The target is an antitoxin SocA-like Panacea domain-containing protein from Thermoprotei, or possibly one domain of it.

Target sequence: MRDPCVVWFIAYKLNPNVSLNRLEDRLLLQKIGYMVQEILGYNLGYKFSWYSYGPYSRTLSRDLHAYETACIARGNMLDDRSLSQLVDRFTSIYVKAQSLCKDEPMARTLEIIASIHMLAKNTYPPSTDPVADLLRIKPYIRRTCAEEIERMLIEEGIIDRLGSDQVK

Starting nanobody (VHH) binder, numbered sequentially along the chain: QVQLQESGGGLVQPGGSLRLSCAASGSINDSISAGWYRQAPGKQRELVAAIGSEGYTAYADSVKGRFTISRDNAKNTVYLQMNSLKPEDTAVYYCTAFNSRTKELYWGQGTQVTVSS

Structure prediction before any mutation:
């Protein structure tokens, strides 16, 4: 049921030097998992909650550590066109977001995407202004990046603009 | 270079136990994660158990509760304790390890486990 190897596969395609020894990479893996499951609709079998660094799943963290060797070994034997299509869809979203935040590292760009999406769709109550809520929690994030990424997610149909305070 | 050598396989009756060992030679660090795969004749190689560098473990559903993976970092050795063995556990068992620092993946040559009356 749980499928942590999809996360490892995408992570290695994006950065073959990803490592569990670095906090930034562990957080990157979490954001990849969130996006694959909640944005791309591929059921990985995890539950994500808001945590100090945004969307996070403790079960995914444990599985990523436990399955690292198995996933890498499986990736060398894996031939799956739907996984390849998933990588392409993930990369398309990331590249669009990165072009809007040119000087930010990959981990920050993915953090912004995942955080805005969760605040807009997967928290209770849903945020009426995900950018404002994100910046209140994480003031180090550049407002222009967060706003442009939110706009991109709306344009792609990934989140809705509609809310009680919004103009139609 | 790092080489993996499995041992502890053999012939055992149903309900019996075996303990497999996977010893690493060469220079490796405590960041090694490891796993056990098995391959029965005519079947694809399948995951049995895995252990991460932080000590988290995972098991295939078919062996959960019967098999235990463990590690002794001082000896650079990973173990698979196999209890309540069934004929369907018959396979060649392969150890694998990954060094996250060097990005090198290693496989052992395999050890045969046969469960038969």

All structures and effects on binding described here are computed predictions, not measurements.

With the starting design as the reference, A34F/A58P lowers predicted affinity for the target. In the reference, binder A34 in CDR1 makes a backbone hydrogen bond to target T69, and A58 in CDR2 rests against target Y67. The variant cannot be placed on the target reliably, so its contacts are unknown. Phenylalanine adds considerable bulk and proline constrains the backbone, and either could disturb the fit. The starting design remains the reference.

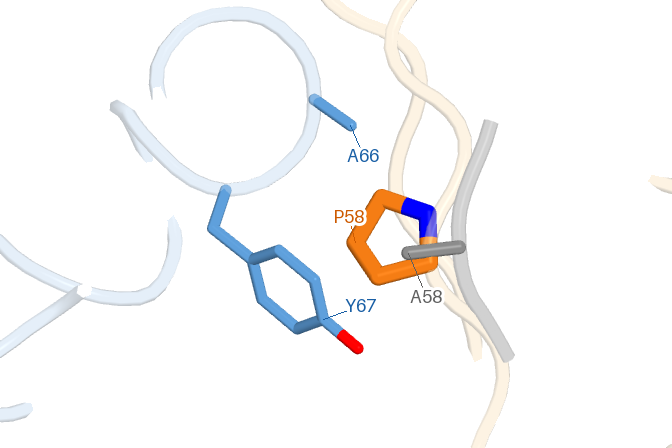
A58P near target A66 and Y67, with the variant laid onto the earlier design's pose, the old side chain in gray, the new one in orange and target residues in blue. These views use one predicted model apiece and draw its polar contacts as dashes; the text goes by what most predictions agree on, which may be fewer bonds.

The L105I variant is predicted to bind the target less well than the reference. Binder L105, in CDR3, lies against I72 and A73 on a helical stretch of the target, whereas the model finds no dependable binding arrangement with isoleucine. The two side chains are equal in size and similarly hydrophobic, but isoleucine branches closer to the backbone. This suggests that shape matters at this position. Leucine is retained.

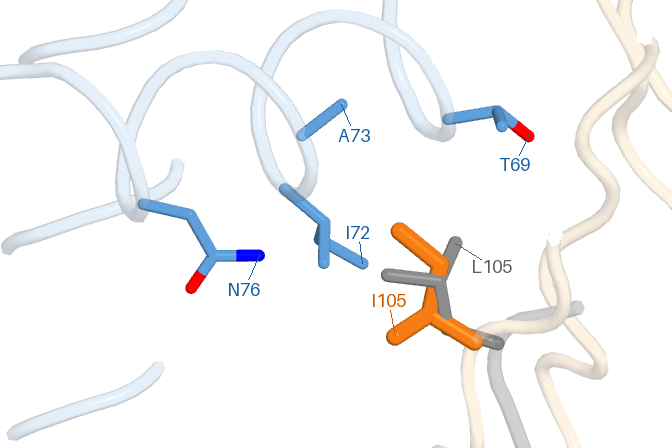
L105I with target T69, I72, A73 and N76.

A58G makes the binder adhere far more strongly in the prediction. Alanine at this CDR2 position presses against target Y67, while glycine only grazes A66 and Y67. Nearby, however, binder A50 now meets Y67, and the backbone of binder Y59 forms a hydrogen bond to it. Removing the methyl group probably lets this part of the binder settle more closely around the tyrosine. A58G is carried forward in the new reference.

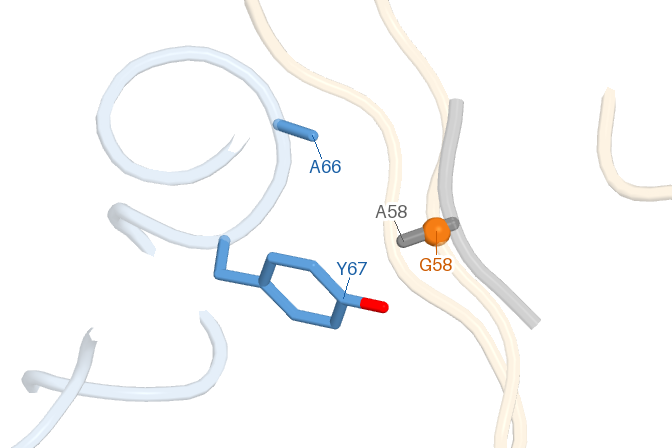
A58G with target A66 and Y67.

When A34G/I51A is applied, the association with the target is expected to weaken. The backbone hydrogen bond from binder A34 in CDR1 to target T69 disappears, and glycine keeps no consistent contact. In CDR2, position 51 only brushes target A66 as either isoleucine or alanine. A new backbone-to-backbone hydrogen bond between binder S53 and target H65 evidently does not compensate. Both changes remove side-chain volume and may loosen the support for the loops, but their effects cannot be separated. Neither is kept.

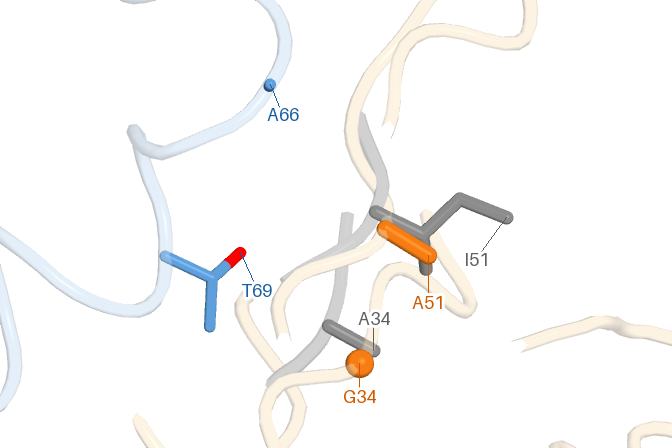
A34G/I51A with target A66 and T69.

Predicted binding with G35D worsens greatly. Binder G35, in CDR1, makes only marginal contact with target T69, and the aspartate variant has no reliable placement. A likely explanation is that a carboxylate held so close to the target helix would lose its surrounding water without finding a suitable partner, and it may also be too large for the space. The reference is unchanged.

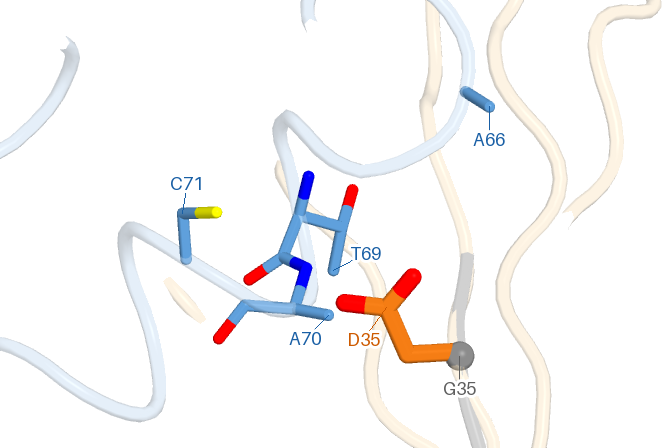
G35D near target A66, T69, A70 and C71, with the variant laid onto the earlier design's pose.

Relative to the reference, G58P/F98Y sharply lowers computed affinity. Binder G58 in CDR2 sits lightly against target A66 and Y67. F98 in CDR3 covers target E68, T69 and I72 and makes a backbone hydrogen bond to T69. No trustworthy complex emerges for the variant. Proline fills space where even alanine is disfavored, and tyrosine adds a hydroxyl to a ring already in close contact with the target. Both variants containing P58 fare poorly, but each carries a second change, so proline is only a suspect. G58 and F98 stay.

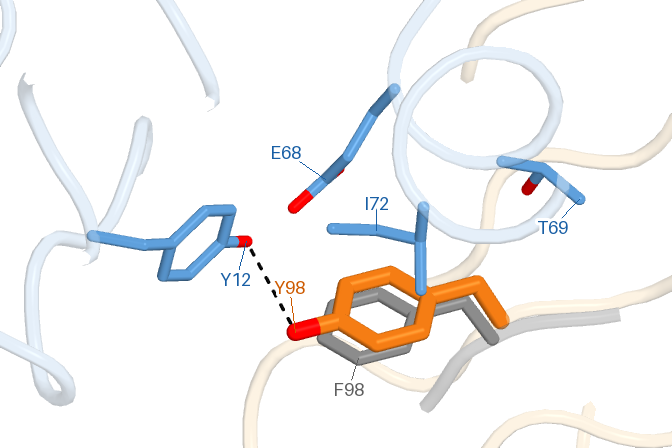
F98Y with target Y12, E68, T69 and I72.

The G35R/Y56K variant is expected to bind far less well. In the reference, G35 in CDR1 skims target T69, and Y56 in CDR2 lies across target R62, H65 and A66. The model cannot settle on a binding arrangement for the variant. Arginine introduces a long, charged side chain where aspartate is already poorly tolerated. Lysine removes an aromatic surface and could bring a positive charge close to R62. Either change may account for the result, and both are discarded.

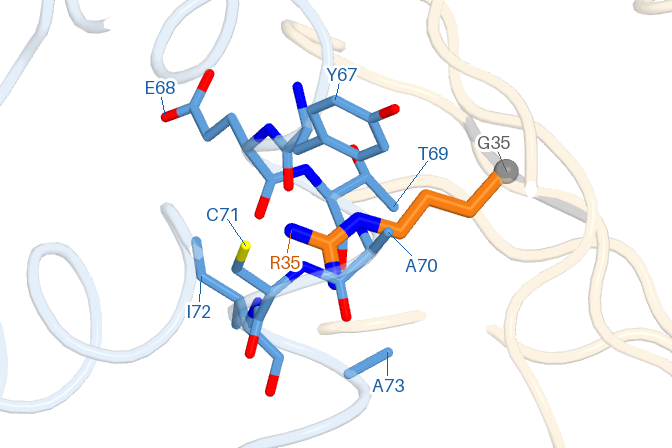
G35R near target residues Y67 through A73, with the variant laid onto the earlier design's pose.

L105S leaves the binder much less adherent to the target in the model. In the current reference, this CDR3 leucine touches target I72, A73 and N76, but with serine the binder's position becomes uncertain. A short, polar side chain probably cannot cover this largely nonpolar patch. Together with L105I, the result suggests that the site favors both the hydrophobicity and the particular shape of leucine, which is again retained.

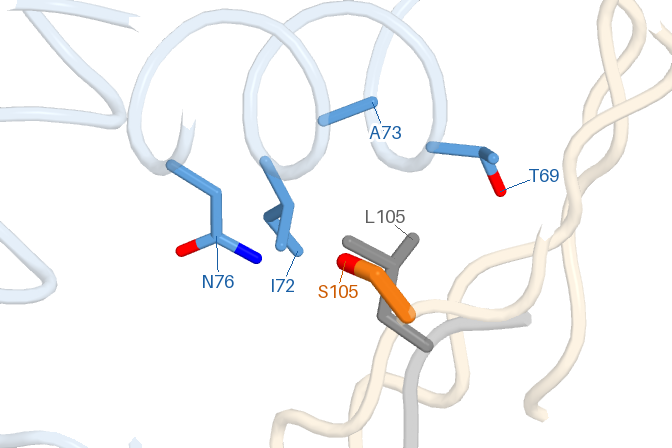
L105S near target T69, I72, A73 and N76, with the variant laid onto the earlier design's pose.

With S33G applied, binding to the target is predicted to strengthen. Binder S33, in CDR1, hydrogen-bonds to target T69 through both its backbone and its side chain. Glycine keeps only the backbone bond, and binder L105 also loses its contact with target I72. These losses do not explain the improvement. Glycine may let the loop adopt a more comfortable conformation against the helix, and the serine hydroxyl appears dispensable. S33G joins A58G in the reference.

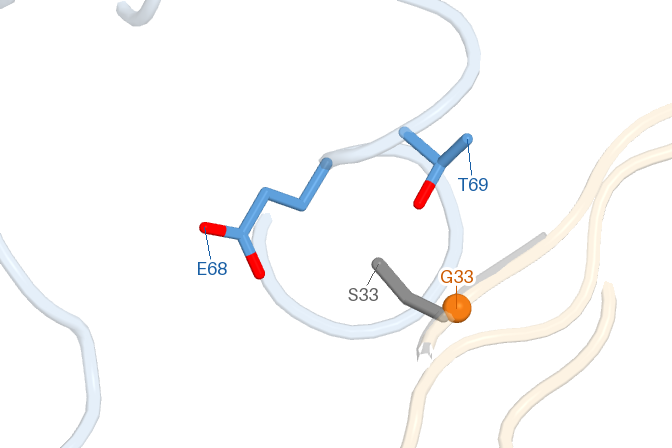
S33G with target E68 and T69.

Predicted binding with E54P holds at about the reference level. The glutamate, in CDR2, has only a glancing contact with target H65, and proline has no persistent contact at all. Elsewhere, the backbone hydrogen bond from binder A34 to target T69, which is not steady in the current reference, reappears. Position 54 seems peripheral enough to accept both a loss of charge and a more rigid backbone. The change is not adopted.

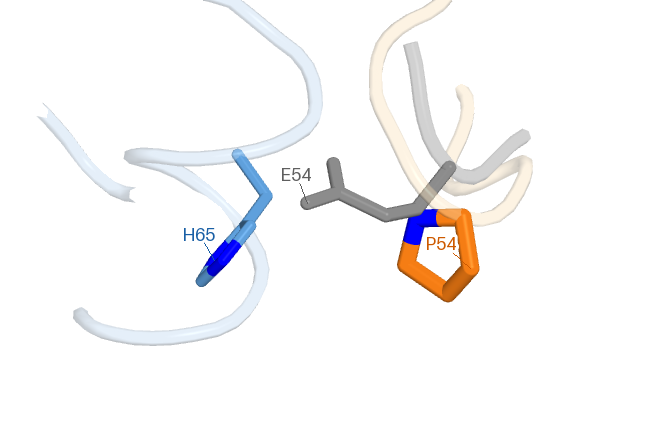
E54P with target H65.

Against the same reference, G35A/E54N raises predicted affinity. In CDR1, the slight contact of glycine with target T69 gives way to an alanine methyl group seated against target A70. In CDR2, asparagine lies more fully against target H65 than glutamate does. The A34 backbone hydrogen bond to T69 also returns, although it does so with E54P without a net benefit. A methyl group plausibly fills a small space that cannot accept a larger, charged side chain, while the shorter, neutral asparagine may fit the histidine better. Neither change is tested alone, so the gain belongs to the pair, and both enter the reference.

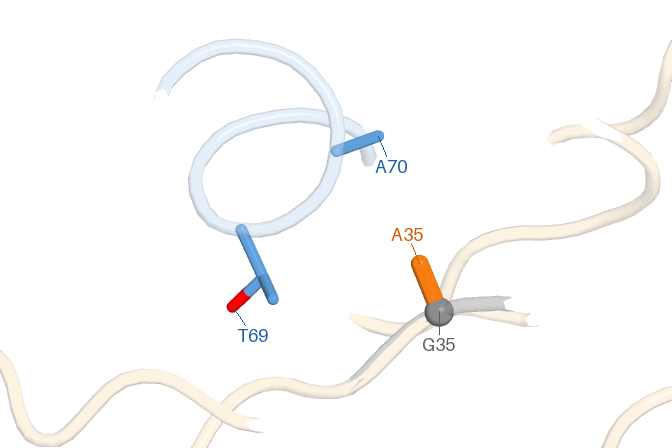
G35A with target T69 and A70.

The T96F variant binds less well than the new reference in the prediction. Threonine at this CDR3 position just reaches target T69 and A73, whereas phenylalanine makes substantial contact with T69, I72 and A73. Binder framework residue W107 also gains a hydrogen bond to target N76. However, the backbones of binder G33 and A34 lose their hydrogen bonds to T69, and L105 loses contact with A73. The large ring probably wedges the helix away from CDR1, so that its own contacts cost more than they contribute. Threonine is retained.

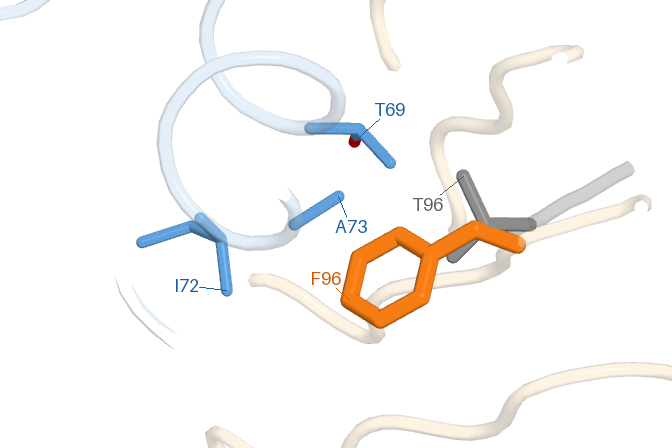
T96F with target T69, I72 and A73.

Y59G renders the binder about as adherent as before in the model. This CDR2 position hydrogen-bonds to target Y67 through its backbone, and the bond persists with glycine. The tyrosine ring therefore appears to add little to the interface, in keeping with an interaction that needs only main-chain atoms. The reference keeps Y59.

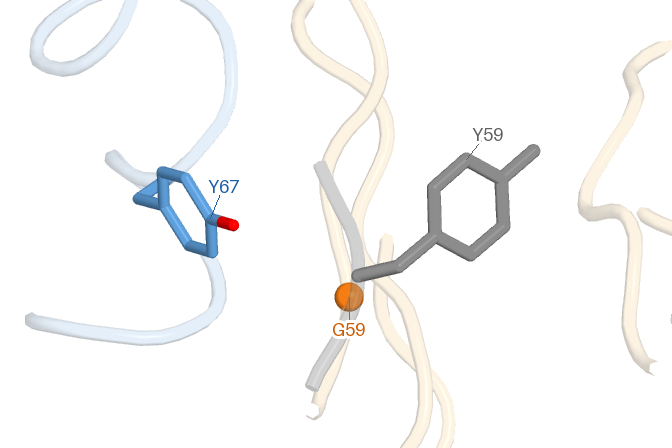
Y59G with target Y67.

When Y56F is applied, the strength of binding is expected to remain essentially unchanged. Tyrosine and phenylalanine at this CDR2 position both lie against target R62 and A66. The shared aromatic ring probably supplies the useful surface, and the hydroxyl seems unnecessary. The reference keeps Y56.

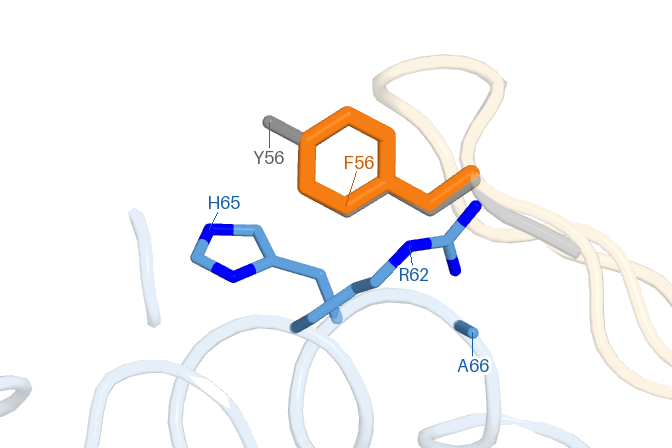
Y56F with target R62, H65 and A66.

Computed binding with I32F/Y56F stays about level. Position 32, in CDR1, makes no lasting contact with the target as either isoleucine or phenylalanine, and F56 again preserves the contacts with target R62 and A66. Since Y56F alone is neutral, I32F appears neutral as well, as is reasonable for a side chain that does not engage the target. Neither change is carried forward.

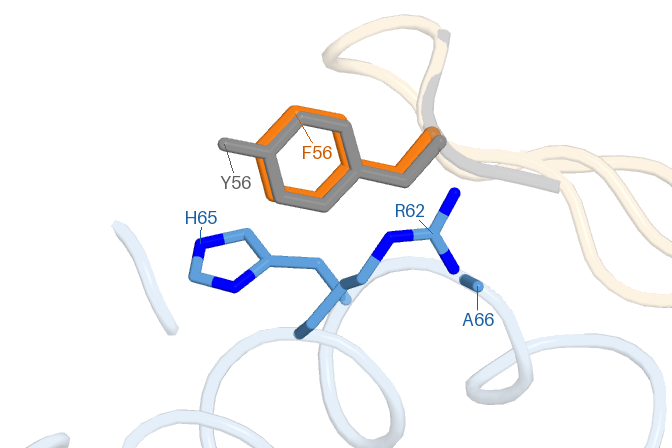
Y56F, in the I32F/Y56F variant, with target R62, H65 and A66.

Compared with the reference, Y56F/R101L keeps predicted affinity near baseline. F56 touches target H65 in addition to R62 and A66. In CDR3, R101 has no stable target contact, and leucine only grazes target N21. Exchanging a charged side chain for a hydrophobic one probably matters little at such a marginal position. The reference is unchanged.

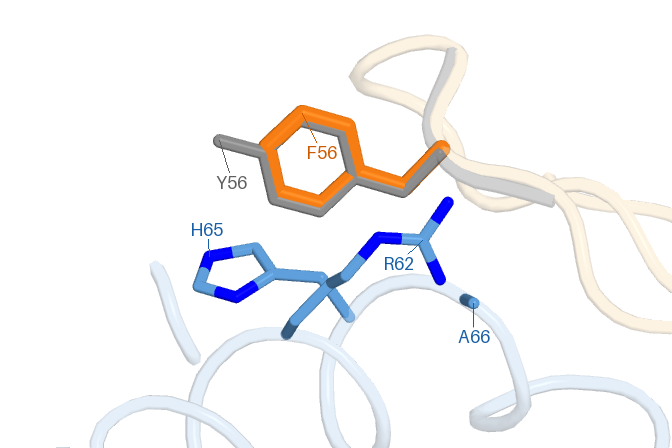
Y56F, in the Y56F/R101L variant, with target R62, H65 and A66.

The best design overall carries S33G/G35A/E54N/A58G. It is predicted to bind far better than the starting design, and its interface is modelled with confidence.

Final binder sequence: QVQLQESGGGLVQPGGSLRLSCAASGSINDSIGAAWYRQAPGKQRELVAAIGSNGYTGYADSVKGRFTISRDNAKNTVYLQMNSLKPEDTAVYYCTAFNSRTKELYWGQGTQVTVSS

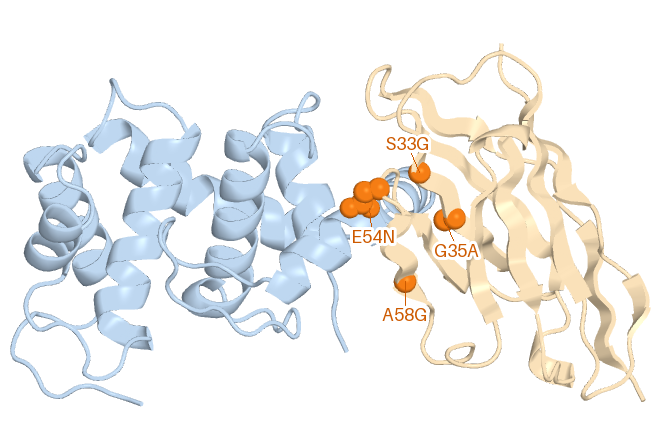
The whole final complex, with the target in pale blue, the binder in pale orange and the side chains that differ from the start as orange spheres.

The predictions favor a binder that fits closely along the target's helical surface from R62 to M77. Small residues suit the closest approach. Glycine at binder position 58 appears to let A50 and the backbone of position 59 engage target Y67, which framework L47 also contacts. G33 and A34 hold target T69 through backbone hydrogen bonds. Alanine at 35 meets target A70 and is favored together with asparagine at 54, beside target H65.

Larger side chains surround this center in the modelled complex. An aromatic ring at binder position 56, either tyrosine or phenylalanine, covers target R62 and A66, while the T57 backbone hydrogen-bonds to R62. F98 spans target E68, T69 and I72, and leucine is preferred at 105, against A73 and N76. Framework Y37 hydrogen-bonds to the backbone of target A70 and, with R45 and W107, contacts M77. K103 reaches target Y12 and the loop at N17 and V18, although neither it nor these framework residues are tested by substitution.

The predictions argue against aspartate at binder position 35, a bulky ring at 96, and isoleucine or serine at 105. Proline at 58, arginine at 35, lysine at 56, tyrosine at 98, phenylalanine or glycine at 34 and alanine at 51 are also suspect, though each appears only alongside another change. Positions 32, 54, 59 and 101 tolerate the replacements tried. Overall, the predictions favor keeping the binder's backbone close to target Y67 and T69 over adding bulk that could push it away.